Mutating a nanobody against a mycobacterial SCP2 domain protein

The target is an SCP2 domain-containing protein from Mycobacterium.

Target sequence: MTFFKSTEQLYDVFTGFMKDMAADPELGPKFVKSRTAFRINYTDPEASILVDCKHDPIQIVEGPSNTQPDVELTMKADNGHLFWMGQLKITTAITRRKVKVNGQITKMMNLLPALDPAFARYRTYLAENGYDDLLVTEG

Starting nanobody: QLQLVESGGGLVQAGGSMRLSCAASGSIYTKYMGWHRQAPGKQRELVAAIPFERTKYDDSVKGRFTISRDNTKNTVYLQMNSLKVEDTAVYYCARLRYPYEGVHYWGQGTQVTVSS

Computed backbone of the complex, before any changes:
């Protein structure tokens, strides 16, 4: 199963959603308070997104960057999508080597409880922007 | 649903320039926005899209038209340069959906007439 048709589509979905969360009056401040720079590296398709919560407003950058993240995650793009769909537990995924994490893992773990409302928000984001096929994760 | 109100249309001579504006009734941040046009006797067609910071253009307008957005004013712009008679159409601001030729909802439209 391959959810994304291209790196461009992945960026339209993931970068857009991350910006949507960053602008949320409840989620955004929690991310800024973390004072953490995250880099998420995707494969199949290849992509990279920096989410630098050390800035207010939060800086989100697509592609390669010289910024050193506090936490770096690597995963297949499909697992990134399943995570935001609420169908992949990050701790289990790390144990099963579906997600590789380097750096200050505690900073990521401390933020996870704040993400609970983001999963429904992701599904709403997909529906509103015409990604009905991405809402289907079983095939 | 946002209300979209276009302005800036009118009559212009070929080779001239015109800027269209689309004022939204609320936040356009992270919303896919764009412009379609409908020439007489033709179907509406995508002119330009601005999903976020990335822009996409129909081949017939590349290099002549520029789409932009101001998220603090909830406004989308279409700068049209080197206008041709075939650019004559009603121009519609639109809340877009993926793929960007898809439209969630439309503005009221503004007439652009390019005279020779």
């Amino acid at each position: 199963m391959t959810f994304f048709k291209s790196t461009e589509q992945l960026y339209d979905v993931f970068t857009g959603f991350m910006k949507d969360m960053a602008a949320d009056p409840e989620l955004g401040p929690k991310f800024v308070k973390s004072r953490t720079a995250f880099r998420i590296n995707y494969t199949d398709p290849e992509a990279s997104i920096l989410v630098d919560c050390k800035h207010d407003p939060i800086q989100i950058v697509e592609g390669p960057s010289n910024t050193q993240p506090d936490v770096e995650l690597t995963m297949k793009a499909d697992n990134g999508h399943l995570f935001w769909m609420g169908q992949l537990k990050i701790t289990t995924a790390i144990t099963r080597r579906k997600v590789k994490v380097n750096g200050q893992i505690t900073k990521m773990m401390n933020l996870l409880p704040a993400l609970d409302p983001a999963f429904a928000r992701y599904r709403t984001y997909l529906a509103e922007n015409g990604y009905d096929d991405l809402l289907v994760t079983e095939g | 649903q946002l209300q979209l109100v276009e302005s800036g249309g009118g009559l212009v001579q070929a080779g001239g320039s015109m800027r269209l504006s689309c004022a939204a009734s609320g936040s356009i941040y992270t919303k896919y926005m764009g412009w379609h046009r409908q020439a007489p006797g033709k179907q509406r067609e995508l002119v330009a899209a601005i999903p976020f910071e990335r822009t996409k253009y129909d081949d017939s307008v590349k290099g002549r038209f520029t789409i932009s957005r101001d998220n603090t004013k909830n406004t989308v712009y279409l700068q049209m340069n080197s206008l041709k008679v075939e650019d004559t159409a009603v121009y519609y601001c639109a809340r877009l959906r993926y793929p960007y030729e898809g439209v969630h909802y439309w503005g009221q439209g503004t007439q652009v007439t390019v005279s020779s």

All structures and binding changes here are computational predictions, not measurements.

Step 1 is T30W in the nanobody's CDR1 (numbering is sequential along each chain), and its predicted consequence is weakened binding. In the starting design, our first reference, T30 rests against target K19 and D20. With tryptophan there, the model cannot place the nanobody reliably. A large indole probably does not fit where the small threonine sits, so T30 stays.

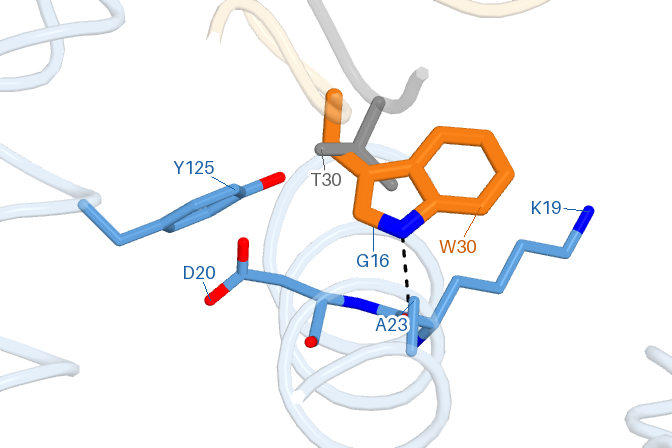
T30W near target K19, D20 and A23, with the old side chain in gray, the new one in orange and target residues in blue. Dashes in these pictures mark polar contacts in a single prediction; the description keeps to bonds found in a majority of the models.

Step 2 is Y29F, also in CDR1, and the computed effect is unfavorable for binding. Binder Y29 lies against target K19 and A23, while the phenylalanine variant has no dependable pose. Only the hydroxyl is removed, which suggests that it matters, but it has no modelled hydrogen bond to the target that would explain the loss. The reference is unchanged.

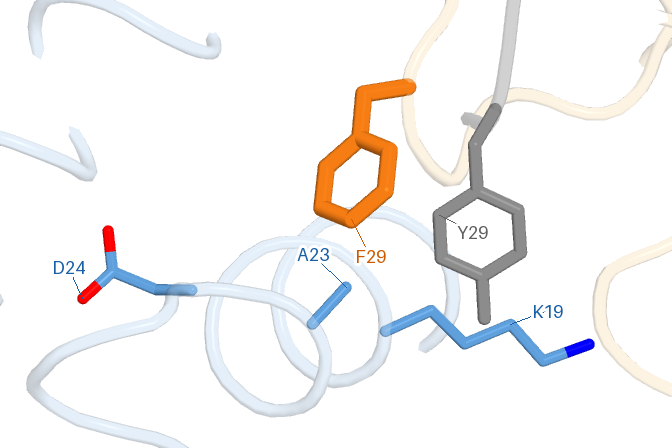
Y29F beside target K19, A23 and D24.

Step 3 is Y100Q in CDR3, and there is reason to expect that it makes binding weaker. Binder Y100 hydrogen-bonds to target D12, and the variant's placement is uncertain. Glutamine can also donate a hydrogen bond, but it is shorter and more flexible, so it may not hold a donor against the carboxylate. Y100 is kept.

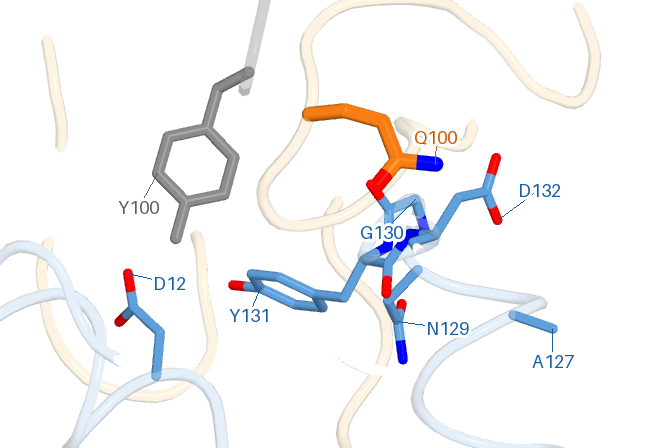
Y100Q laid onto the reference pose, near target D12, N129 and Y131.

Step 4 combines Y29I and Y32I in CDR1 with H104N in CDR3, and in the prediction this variant seems to bind more strongly than the reference. I29 only grazes target K19 and A23, where tyrosine made fuller contact. Binder Y32 hydrogen-bonded to target Y131 and the backbone of D12. I32 gives up those bonds, still sits against target N129 and Y131, and gains a backbone hydrogen bond to N129. Position 104 only brushes target E128, before and after.

The smaller residue at 32 may let the nanobody settle more comfortably, but no single mutation can take the credit when they arrive together. All three carry forward into the new reference.

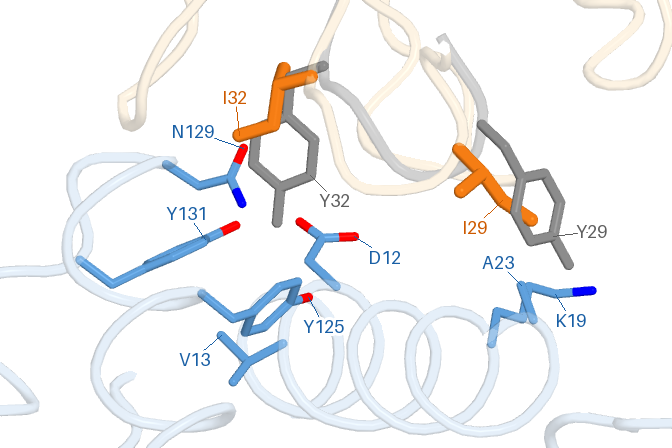
Y32I and Y29I with target D12, K19, A23, N129 and Y131.

Step 5 is Y100L, and the modelled consequence is greatly weakened binding. The tyrosine's hydrogen bond to target D12 is one that a leucine side chain cannot make, and no reliable complex emerges. Hydrophobic bulk alone appears to be a poor partner for this acidic residue, so the mutation is dropped.

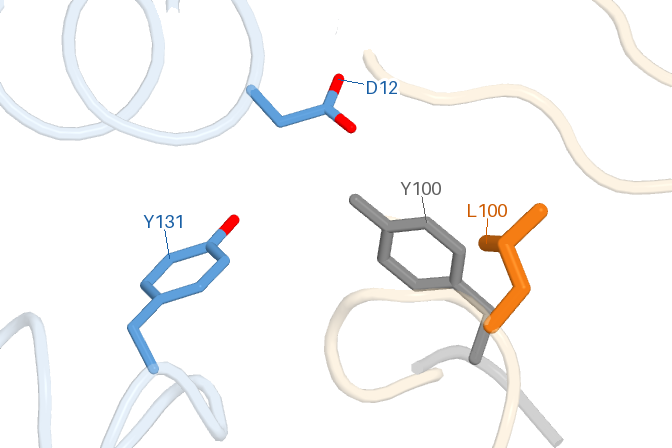
Y100L with target D12 and Y131.

Step 6 is K56W in CDR2, with a predicted effect that is strongly unfavorable for binding. In the current reference, binder K56 forms salt bridges with target E8 and D12. The tryptophan variant cannot be placed with confidence. It loses a positive charge and brings a bulky ring to the acidic face of a helix, and either could be responsible. K56 stays.

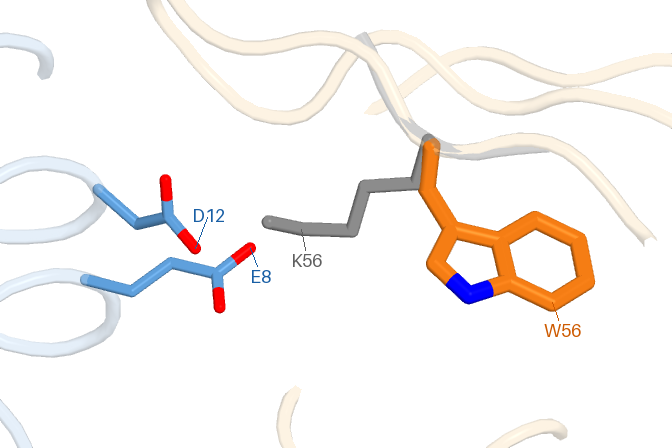
K56W laid onto the reference pose, beside target E8 and D12.

Step 7 is Y100W, which can be expected to make binding much weaker. Again, a tyrosine bonded to target D12 gives way to a variant with no settled pose. Tryptophan is aromatic and has a donor, but it is wider and its NH points differently. Taken with glutamine and leucine, this suggests that the site needs tyrosine's particular shape and reach, so the reference keeps it.

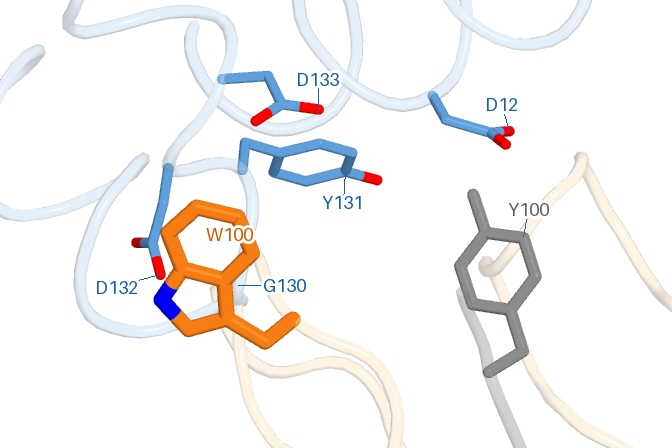
Y100W laid onto the reference pose, near target D12, Y131 and D132.

Step 8 is I29Y, and the modelled variant appears to bind more strongly than the reference. Where isoleucine only skimmed target K19 and A23, the restored tyrosine lies against both. Its longer, flatter side chain plausibly covers the lysine's hydrocarbon stem and the alanine's methyl group better. This becomes the reference. It also implies that the gain in step 4 came from Y32I, H104N or both.

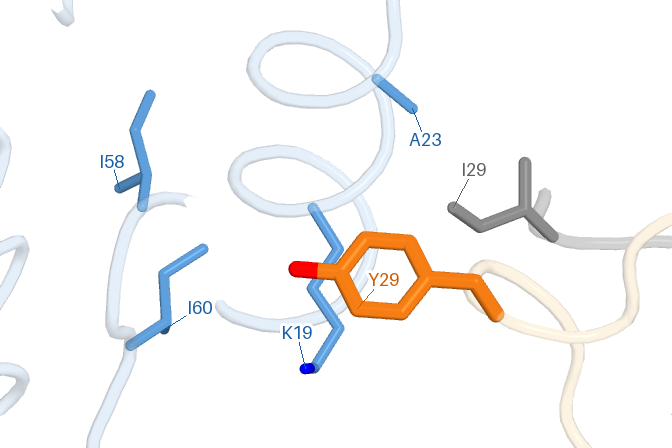
I29Y with target K19, A23, I58 and I60.

Step 9 is P51A in CDR2, and the predicted consequence is roughly preserved binding. Proline and alanine both make only marginal contact with target D12. The proline ring seems to be needed neither for that contact nor for the shape of the loop. With no clear gain, the reference retains P51.

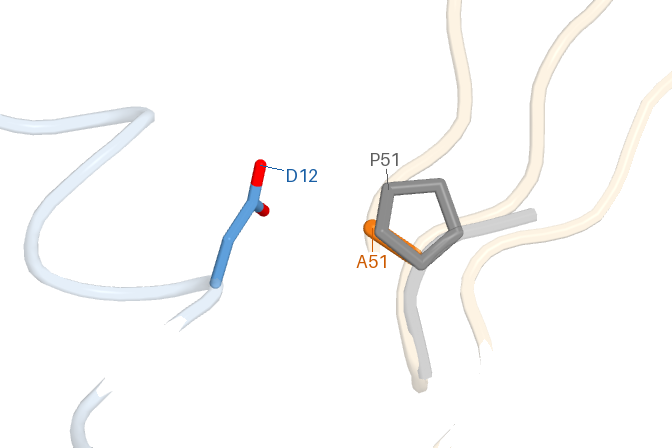
P51A next to target D12.

Step 10 is R54F in CDR2, and its computed effect on binding is very unfavorable. Binder R54 forms salt bridges with target D12 and E62 and also lies along E62. The phenylalanine variant yields no trustworthy pose. The likely problem is that a nonpolar ring leaves these carboxylates without their positive partner. R54 remains.

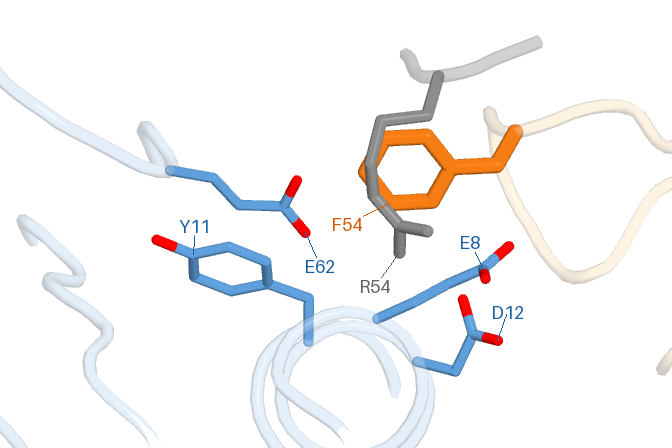
R54F among target E8, Y11, D12 and E62.

Step 11 combines R54K, Y100K and N104F, and there is reason to expect far weaker binding. In the reference, R54 pairs with target D12 and E62, Y100 bonds to D12, and N104 sits at the fringe by E128. The variant's placement is too uncertain to show new contacts. Extra positive charge is apparently not enough near this acidic patch, though the result cannot tell us whether lysine alone would serve at 54. None of these mutations is kept.

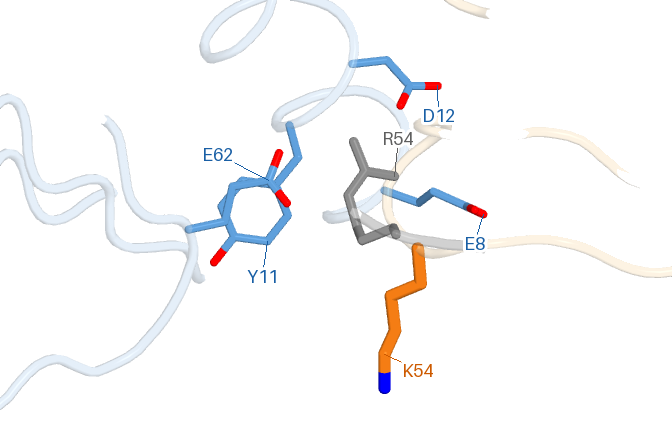
R54K laid onto the reference pose, with target E8, Y11, D12 and E62.

Step 12 combines R54E, K56H and N104R, and by prediction the variant seems to bind much less strongly than the reference. Beforehand, binder R54 pairs with target D12 and E62, K56 pairs with E8, and N104 hardly reaches E128. Afterward there is no convincing pose. Glutamate would put a negative charge among carboxylates, and histidine is mostly neutral, so repulsion and lost salt bridges are a reasonable guess. The individual effects are not separated, and the reference stands.

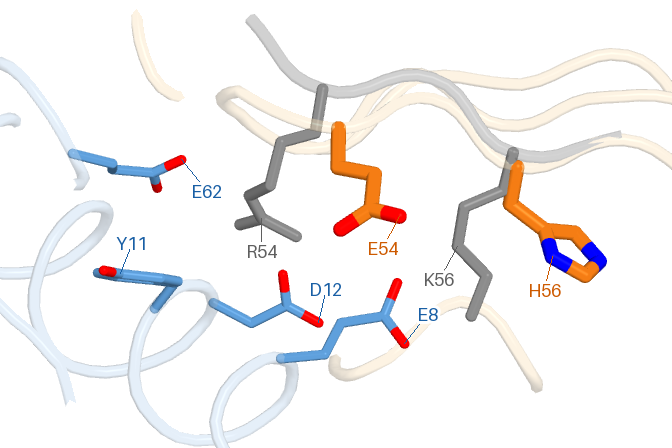
R54E and K56H laid onto the reference pose, with target E8, Y11, D12 and E62.

Step 13 is G102E in CDR3, and the computed consequence is strengthened binding. Neither glycine nor glutamate makes a consistent contact with the target. The changes appear elsewhere: binder Y100 gains a hydrogen bond to target E8, while binder K56 loses its salt bridge to that residue. Replacing a flexible glycine may favor a loop shape that presents Y100 better, although the contacts do not establish this. G102E joins the reference.

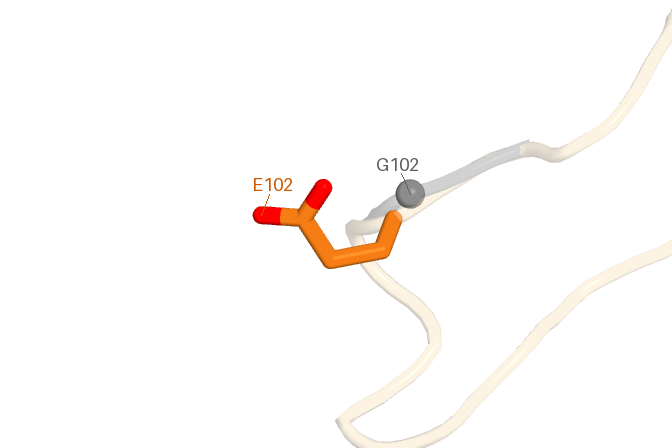
G102E, with the old binder laid onto the new pose and no target residue close enough to draw.

Step 14 is Y29I on its own, and the predicted effect is unfavorable for binding. Tyrosine's contact with target K19 and A23 shrinks to a light touch on K19, and binder Y100 loses its hydrogen bond to target E8. This agrees with step 8 and hints that the ring in CDR1 helps seat the rest of the interface. Y29 stays.

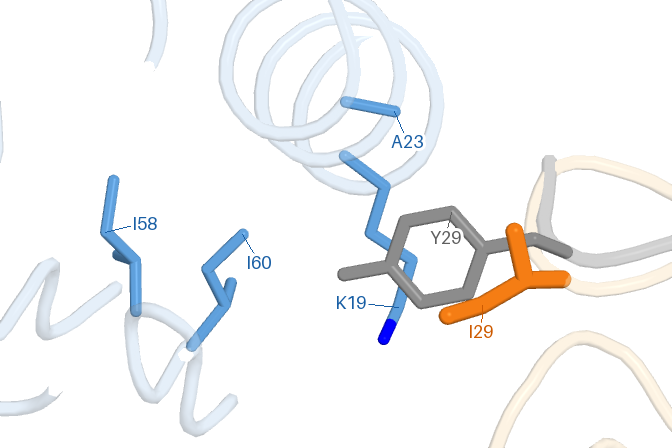
Y29I with target K19, A23, I58 and I60.

Step 15 is T30S, which is expected to make binding neither clearly stronger nor weaker. Serine rests against target K19 and D20 as threonine does, and binder K56 regains its contact and salt bridge with target E8. Threonine's methyl group looks dispensable, and alongside step 1 this suggests that small size is what counts here. The reference keeps T30.

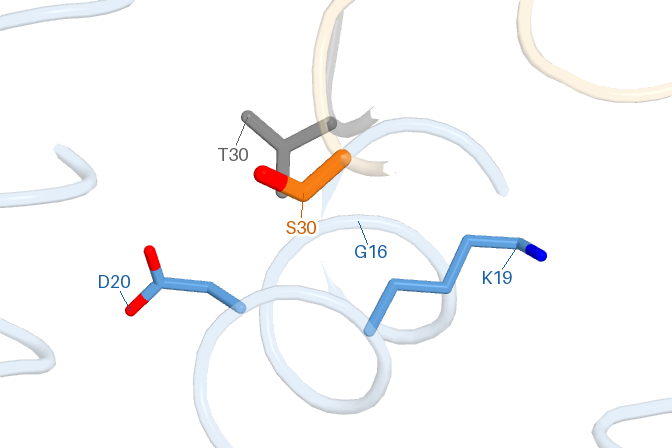
T30S with target G16, K19 and D20.

The best design overall is the reference from step 13, which differs from the start by Y32I, G102E and H104N. It is predicted to bind far better than the starting nanobody, and its interface is modelled with confidence.

Final nanobody: QLQLVESGGGLVQAGGSMRLSCAASGSIYTKIMGWHRQAPGKQRELVAAIPFERTKYDDSVKGRFTISRDNTKNTVYLQMNSLKVEDTAVYYCARLRYPYEEVNYWGQGTQVTVSS

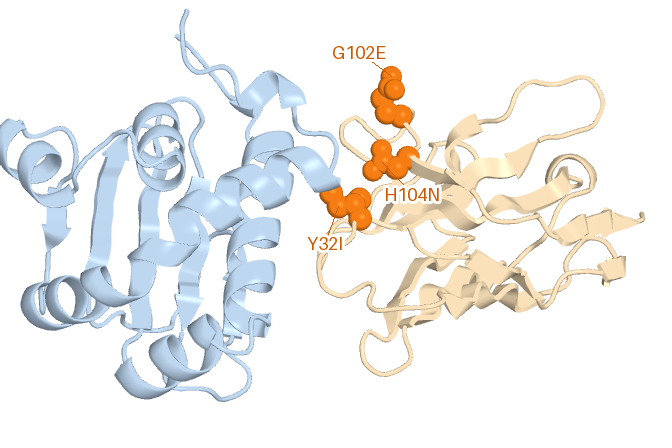
The whole final complex, with the target in pale blue, the nanobody in pale orange and the side chains that differ from the start as orange spheres.

Above all, the predictions favor a binder that satisfies the target's acidic patch of E8, D12 and E62. In the final design, binder R54 forms salt bridges across that patch, and Y100 hydrogen-bonds to E8 and D12. Arginine and tyrosine are the preferred side chains there, since every variant replacing either fares worse. Lysine is favored over tryptophan at binder position 56, but the best design lacks its salt bridge, so avoiding bulk may matter more than that pairing.

Along the target helix, the predictions favor tyrosine at binder position 29 against K19 and A23, and a small threonine or serine at 30 against K19 and D20. Binder I32 ends up against target D12, though its benefit is never separated from that of N104. Glutamate is preferred to glycine at 102, apparently indirectly, and 51 tolerates alanine. Binder F52 covers the helix from D12 to K19, while R95, R97 and Y98 reach target N129, G130 and the region from S6 to Q9, respectively, but these positions are untested.

The changes to avoid, going by the predictions, are nonpolar or acidic residues aimed at the acidic patch, large side chains at 30 or 56, and substitutes for the tyrosines at 29 and 100, even aromatic ones.